# Side-chain requirements for a minibinder against a *Zhouia* lipocalin-like protein

The site on this lipocalin-like domain-containing protein from *Zhouia* posed a problem of mixed chemistry. Its strands and loops placed methionines and aromatic rings beside hydroxyl groups and charges, so a binder had to cover nonpolar surface while satisfying the polar groups it buried. All structures here were modeled, and every effect on binding should be read as a prediction drawn from them.

Target sequence: MPINKLPKSVLLFTTATLLSCNSNNLENKIAKDWQVTKMQRYVKVTSNGFAPMDIDISPKTSYNFKKDGKTEIITQLGSKMDGTWKNIDSTIIITAMGEKKSFKIDSISDTSMLLSSNTFKFYLRKKVQN

Starting binder, 81 residues: MKKKYEFDIPYGEITKKELEKLKKYFKKYAEEQGLELDDVEVKNENGKKKIIIYFKNEPKDEKEYEEISKETKASLEWFFL

Here is the predicted structure of the unmutated complex.
């Protein structure tokens, strides 16, 4: 008399499906048009110490990370450039002007993000879409 | 007209090694744009850095000067990010 084990297989499949849905959350949070509200540069204050210093930025400074992997950037001095991006772990890799640069995600929510390059810290807020 | 392109950069100090990297970067950039790099200078004014890029090429008119300036500025900003 064969015994069907169908209920166990169904339960395992359902559990695996739920775990897969959580794996793409970071890219979905990144893929927005972001206003840069503040930038800081680390300034040497002693031979071994650095402190952050706010720098003046254009009010138009923004990073638009599109879902198709394209990005449109307005820099702190107002220059516009186009590039591509991808997310690997806690890092955004941006390719623009023929060069790759890595930006570490220090924190991210649905409405805000902190990014770091080797030189700068970026404070980003999600732009309001109307 | 002008072959000199000045940019105010709020990035603080540029080391001697970084200046050499910047010169190599702009030599390659100039070649890709059909230009020839002459020199790159750094000046300090009131706690701000000015970066001055010289191309040997003379722009035809003010419109070409502005186009070169705009692209050079964008390339410079990306170098520092």
């Amino acid at each position: 008399m064969p015994i069907n084990k169908l209920p166990k297989s169904v339960l395992l499949f359902t559990t695996a499906t739920l775990l897969s849905c959580n794996s793409n959350n970071l890219e979905n949070k990144i893929a927005k048009d972001w206003q840069v509200t503040k930038m800081q540069r680390y300034v040497k204050v002693t031979s071994n110490g650095f402190a952050p210093m706010d720098i003046d930025i254009s009010p138009k400074t923004s990073y638009n990370f599109k879902k198709d992997g394209k990005t449109e950037i307005i820099t702190q001095l107002g220059s516009k450039m186009d590039g591509t991006w991808k997310n690997i772990d806690s890092t955004i890799i941006i390719t623009a002007m023929g060069e790759k640069k890595s930006f570490k995600i220090d924190s991210i929510s649905d409405t805000s993000m902190l990014l770091s390059s080797n030189t700068f810290k970026f404070y980003l807020r999600k732009k309001v879409q109307n | 007209m002008k072959k000199k392109y000045e940019f105010d950069i709020p990035y603080g100090e540029i080391t001697k090694k970084e200046l050499e990297k910047l010169k190599k970067y702009f030599k390659k950039y100039a070649e890709e744009q059909g230009l020839e790099l002459d020199d790159v200078e750094v000046k300090n004014e009131n706690g701000k850095k000015k970066i001055i890029i010289y191309f040997k090429n003379e722009p035809k008119d003010e419109k070409e000067y502005e186009e070169i300036s705009k692209e050079t500025k964008a390339s410079l900003e990306w170098f520092f990010l």

In the starting model, the binder's second helix set W78 among the target's M81, I94, A96, M97, K101 and F103, and hydrogen-bonded to target T75 and S79 through E77. A loop carrying P10 and Y11 and the C-terminal tail also met the target. Each step tested one replacement in the binder against the baseline, the best design up to that point.

## The surface around target L77 and F120

The first step, K to R at position 73, gave a variant predicted to associate about as readily as the baseline. From the second helix, the lysine had rested against target L77 and hydrogen-bonded to its backbone, whereas arginine only grazed L77 and S79. Those particular lysine contacts appeared dispensable.

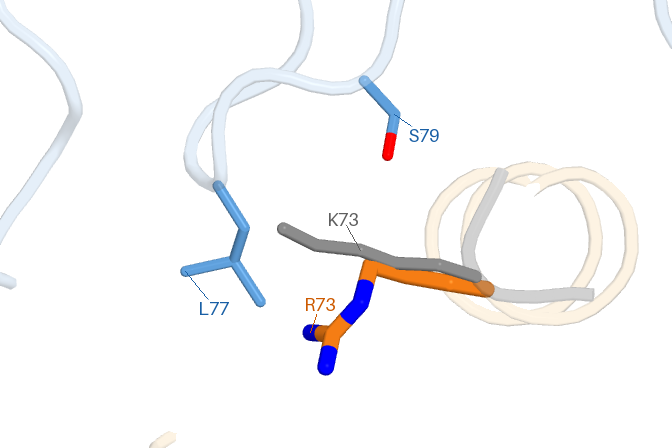
K to R at position 73 beside target L77 and S79, with the old side chain in gray, the new one in orange and target residues in blue. The close-ups each come from a single predicted structure, whose polar contacts are dashed; the description keeps to bonds found in a majority of the models.

Applied to the baseline, P to K at position 10 was neutral for predicted binding. This loop residue exchanged its contact with target L77 for one with D56, a plausible neighbor for a positive side chain. Binder E13 and E18 also engaged target R41, without net benefit.

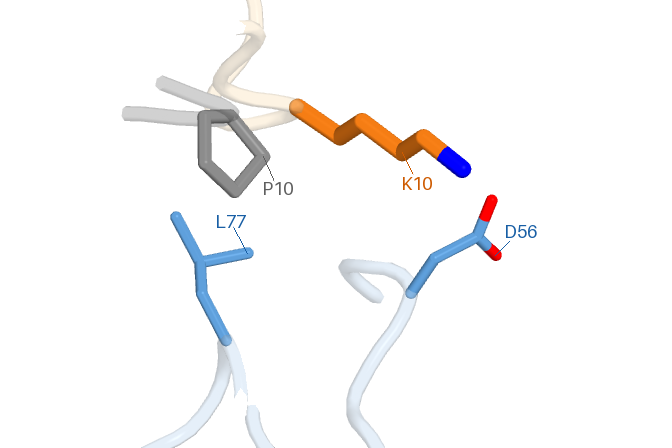
P to K at position 10, with target D56 and L77.

When introduced into the tail, F to Y at position 80 impaired predicted binding. Phenylalanine had brushed target T119 and F120, and tyrosine lay just as loosely by K101 and F120. The added hydroxyl gained no hydrogen bond to the target, though such faint contacts did not clearly explain the decline.

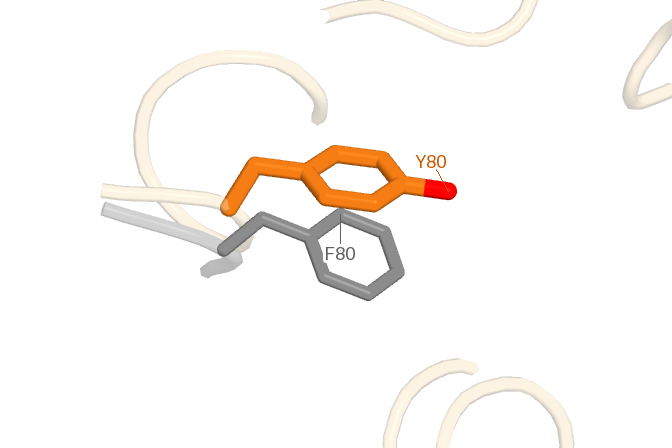
F to Y at position 80, with no target residue near enough to draw.

With Y to R at position 11 in place, predicted binding fell. Tyrosine had lain against target Q76 and F120 and hydrogen-bonded to Q76. Arginine kept the backbone hydrogen bond to target R41 and touched R41, T119 and F120, but gave up Q76. That loss, and perhaps the meeting of like charges, could account for the result.

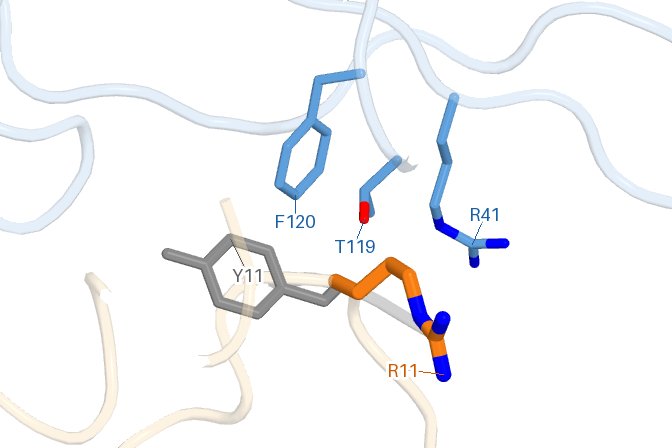
Y to R at position 11, with target R41, T119 and F120 and the old binder superimposed on the new pose.

Introducing K to G at position 73 gave looser predicted binding. Glycine made no persistent contact with the target. Since arginine had been tolerated with little contact, the cost may have come partly from glycine's tendency to destabilize helices.

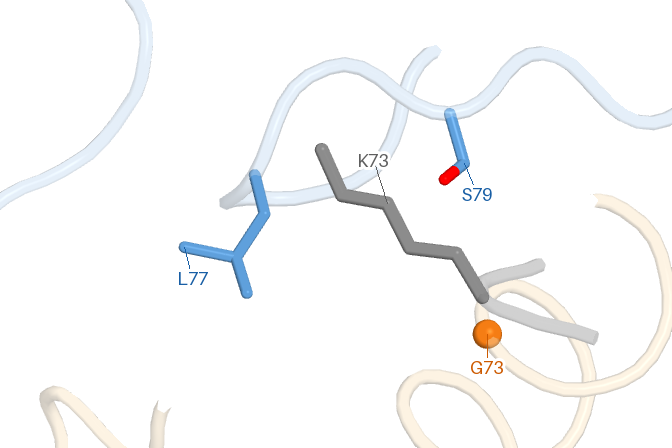
K to G at position 73, with target L77 and S79.

## The binder's third strand

Replacing I with L at position 51 gave a variant predicted to associate more readily, and it became the baseline. Neither residue made lasting contact with the target. Elsewhere, binder E18 formed a salt bridge with target R41, E77 gained hydrogen bonds to the backbone of Q76 and S79, and W78 lost contact with F103. Altered packing within the binder may have adjusted its binding face, but the contacts did not establish a cause.

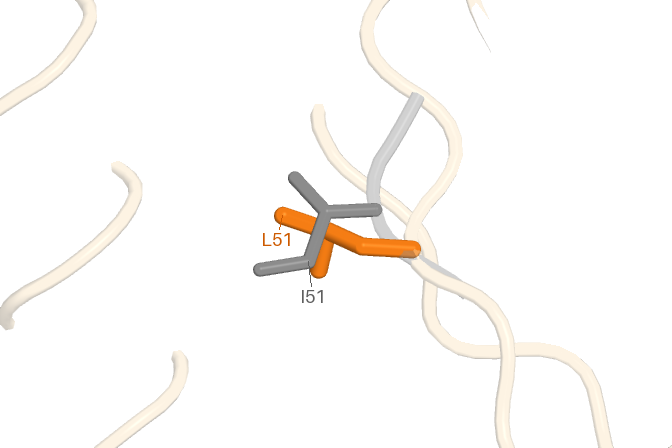
I to L at position 51, with no target residue within drawing range.

## The loop facing target R41 and Q76

Applied to this new baseline, Y to L at position 11 strongly disfavored predicted binding. Tyrosine, which now also touched target I55, had hydrogen-bonded to both R41 and Q76. Leucine lay against R41, T119 and F120 and made neither bond, suggesting that hydrophobicity alone was insufficient.

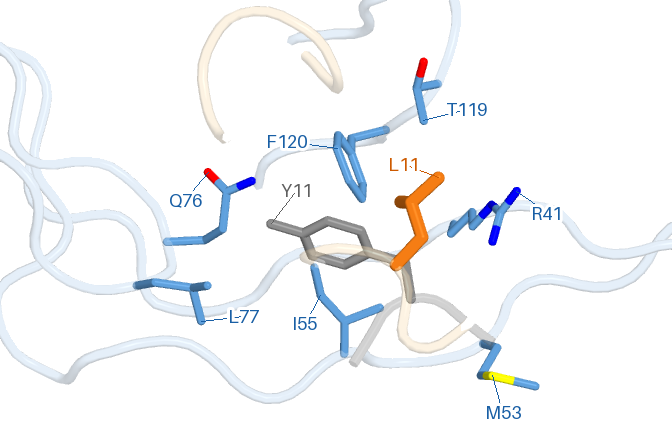
Y to L at position 11, with target residues including R41, I55, Q76 and F120.

At the same site, Y to K at position 11 severely impaired predicted binding. Lysine retained the backbone bond to target R41 and the contact with F120, but lost I55 and Q76. Binder E13 replaced E18 as the salt-bridge partner of R41. As with arginine, keeping the backbone bond evidently could not make up for the missing phenolic ring.

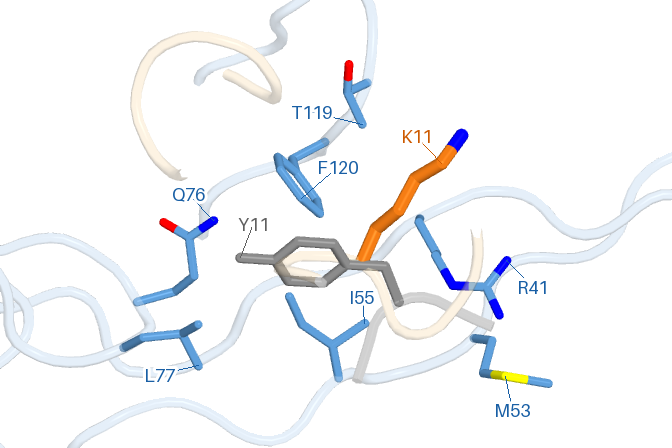
Y to K at position 11, with target residues including R41, I55, Q76 and F120.

With Y to Q at position 11, predicted binding fell, though less steeply. Glutamine touched target R41 and F120 without reproducing tyrosine's hydrogen bonds. Every replacement here had lost Q76, which suggested that tyrosine suited the site by combining a broad ring with a hydroxyl able to reach a polar partner.

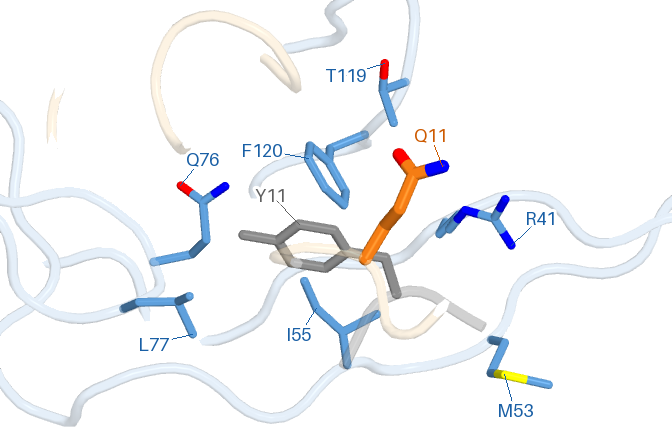
Y to Q at position 11, with target residues including R41, I55, Q76 and F120.

## The second helix and C terminus

Introducing S to V at position 75 led to looser predicted binding. Both residues merely skimmed target M97, so the contacts offered no explanation. Valine's β-branched side chain may have fitted the helix poorly.

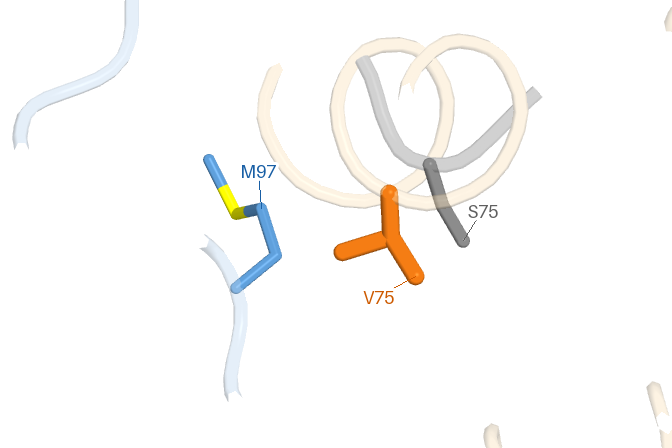
S to V at position 75, with target M97.

The variant with A to L at position 74 was predicted to associate about as readily as the baseline. Leucine turned alanine's marginal contacts with target M81 and M97 into firmer ones, while binder E77 lost its bonds to the backbone of Q76 and S79. The nonpolar gain and polar loss may have canceled.

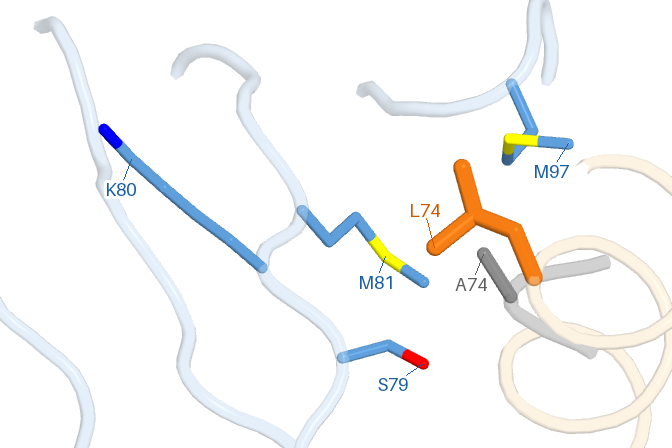
A to L at position 74, with target S79, K80, M81 and M97.

Applied to the baseline, L to A at position 81 strongly favored predicted binding and was carried forward. The terminal leucine had lain against target F120 and F122, with a backbone hydrogen bond to S117. Alanine surrendered the aromatic contacts, kept that bond and added another from its backbone to K101. The smaller side chain probably let the chain end, with its carboxylate, settle nearer this lysine.

Other contacts shifted too. Binder K28 formed a salt bridge with target E99, Y25 leaned on the same glutamate, and K73 bonded to S79, while some contacts with Q76 and L77 lapsed.

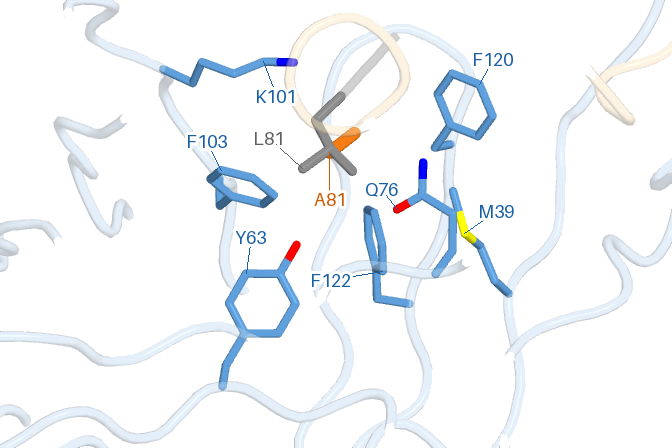
L to A at position 81, with target residues including K101, F103, F120 and F122.

## The target's T75 to S79 segment and nearby M97

When introduced into the updated baseline, E to W at position 77 greatly impaired predicted binding. From the second helix, glutamate had hydrogen-bonded to target T75 and S79 and rested against T75 and L77. The tryptophan variant could not be placed reliably on the target, so its contacts were unknown. A bulky indole was presumably a poor substitute for a carboxylate among these hydroxyls.

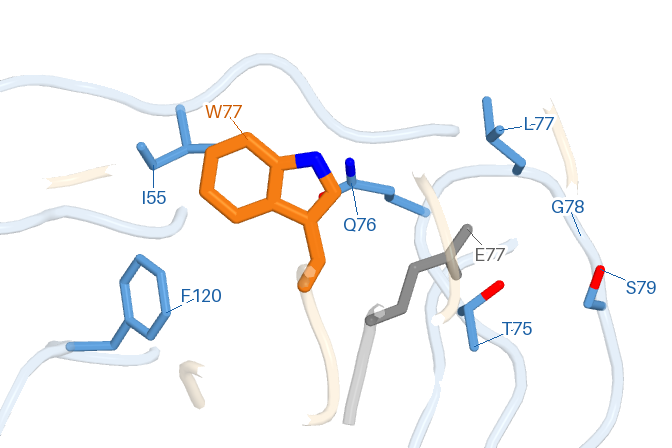
E to W at position 77, with target residues including T75, Q76, L77 and S79.

With E to D at position 77 in place, predicted binding stayed roughly level, and glutamate was retained. Aspartate preserved the hydrogen bonds to target T75 and S79 and the backbone bond to Q76. The site apparently accepted a shorter side chain that still carried a carboxylate.

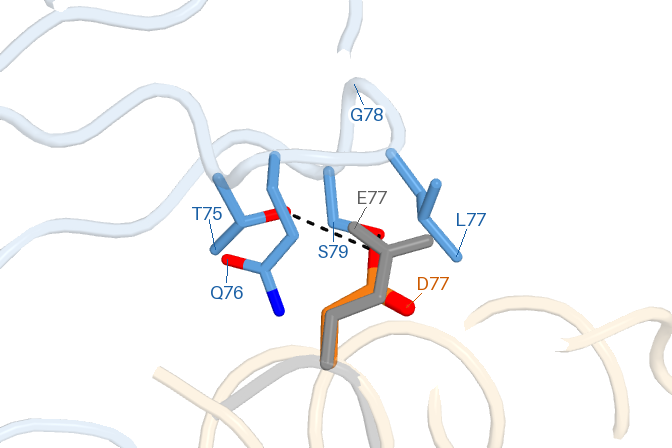
E to D at position 77, with target T75, Q76, L77, G78 and S79.

Introducing P to F at position 10 gave much looser predicted binding. Phenylalanine touched target L77 as proline had, but the binder's tail shifted: F80 exchanged its backbone bond to Q76 for one to T119, and A81 lost its bond to K101. The larger ring may have disturbed how the binder sat.

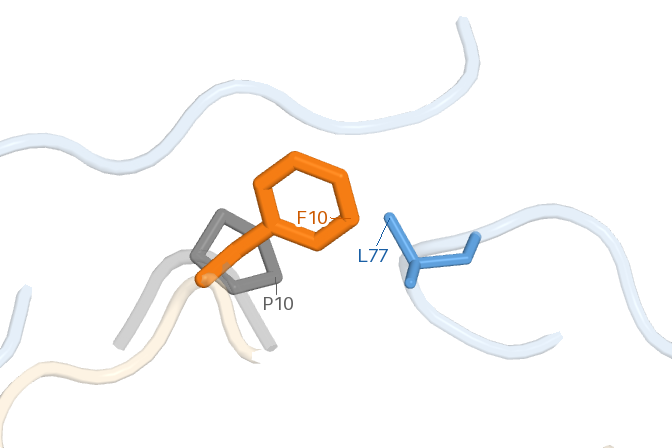
P to F at position 10, with target L77.

Replacing E with L at position 71 gave a variant expected to associate about as readily as the baseline. Leucine lay against target M97, which glutamate had only brushed. As at position 74, extra nonpolar contact between the helix and this methionine brought no evident advantage.

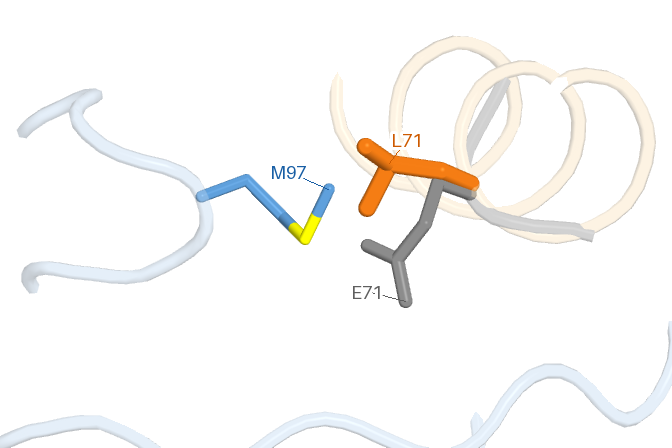
E to L at position 71, with target M97.

Applied to the baseline, E to N at position 77 heavily disfavored predicted binding. Asparagine still touched target L77 and bonded to S79, but lost T75 and Q76. Binder Y11 and E18 also lost their bonds to target R41. Because the similarly sized aspartate had been tolerated, the likely requirement was a charged group that accepts hydrogen bonds through both oxygens.

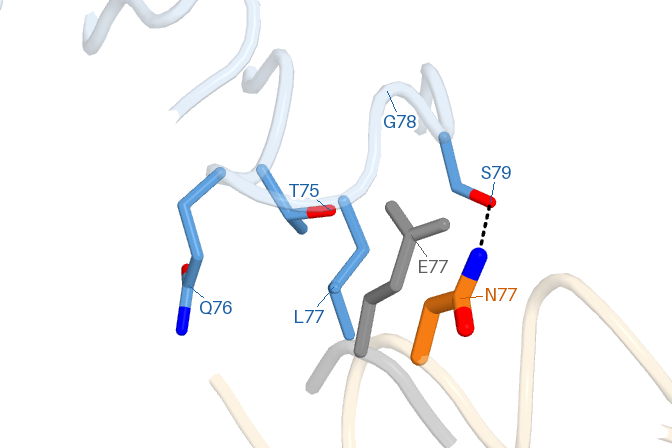
E to N at position 77, with target T75, Q76, L77, G78 and S79.

When introduced into the loop, P to Y at position 10 sharply impaired predicted binding. Tyrosine traded proline's contact with target L77 for glancing ones with I55, D56 and L77. Binder F80 again switched from Q76 to T119, and the K28 salt bridge to target E99 disappeared. Flexible lysine had been tolerated on an earlier baseline, so aromatic bulk seemed a likelier cause than the loss of proline.

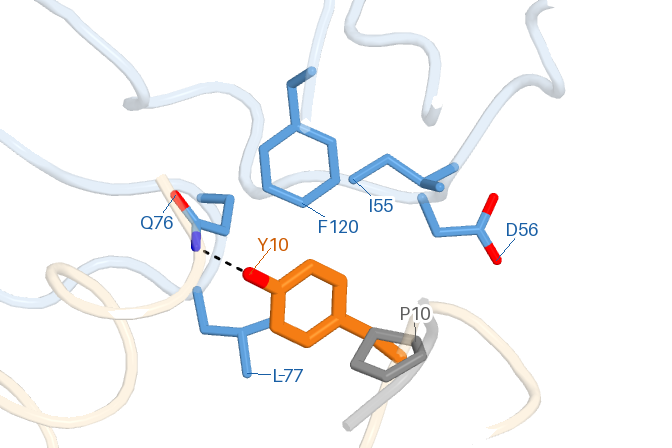
P to Y at position 10, with target I55, D56, Q76, L77 and F120.

## The interface as a whole

The best design combined I to L at position 51 with L to A at position 81. Its interface was modeled with confidence, and it was predicted to bind far better than the starting binder.

Final sequence: MKKKYEFDIPYGEITKKELEKLKKYFKKYAEEQGLELDDVEVKNENGKKKLIIYFKNEPKDEKEYEEISKETKASLEWFFA

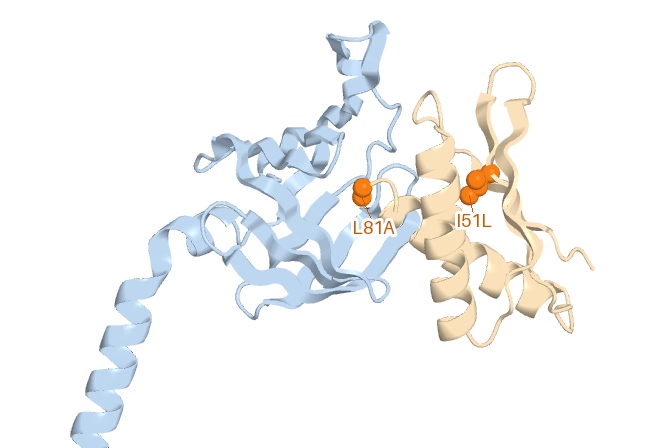
The final complex, with the target in pale blue, the binder in pale orange and side chains that differ from the start as orange spheres.

The predictions favored a binder with tyrosine at position 11, spanning target I55, Q76 and F120, and a carboxylate at position 77, facing T75 and S79. They also favored a small terminal residue at position 81, with its backbone bonded to target K101 and S117, and leucine over isoleucine at position 51, away from the interface. Binder W78 occupied the largely hydrophobic patch around target M81, I94 and F103, and E18 and K28 paired with target R41 and E99, although none of these binder positions was varied.

Extra hydrophobic contact with target M97 offered no predicted gain. The replacements to avoid, on this evidence, were aromatic rings at position 10, departures from tyrosine at 11, glycine at 73, valine at 75, an amide or bulky ring at 77, and tyrosine at 80.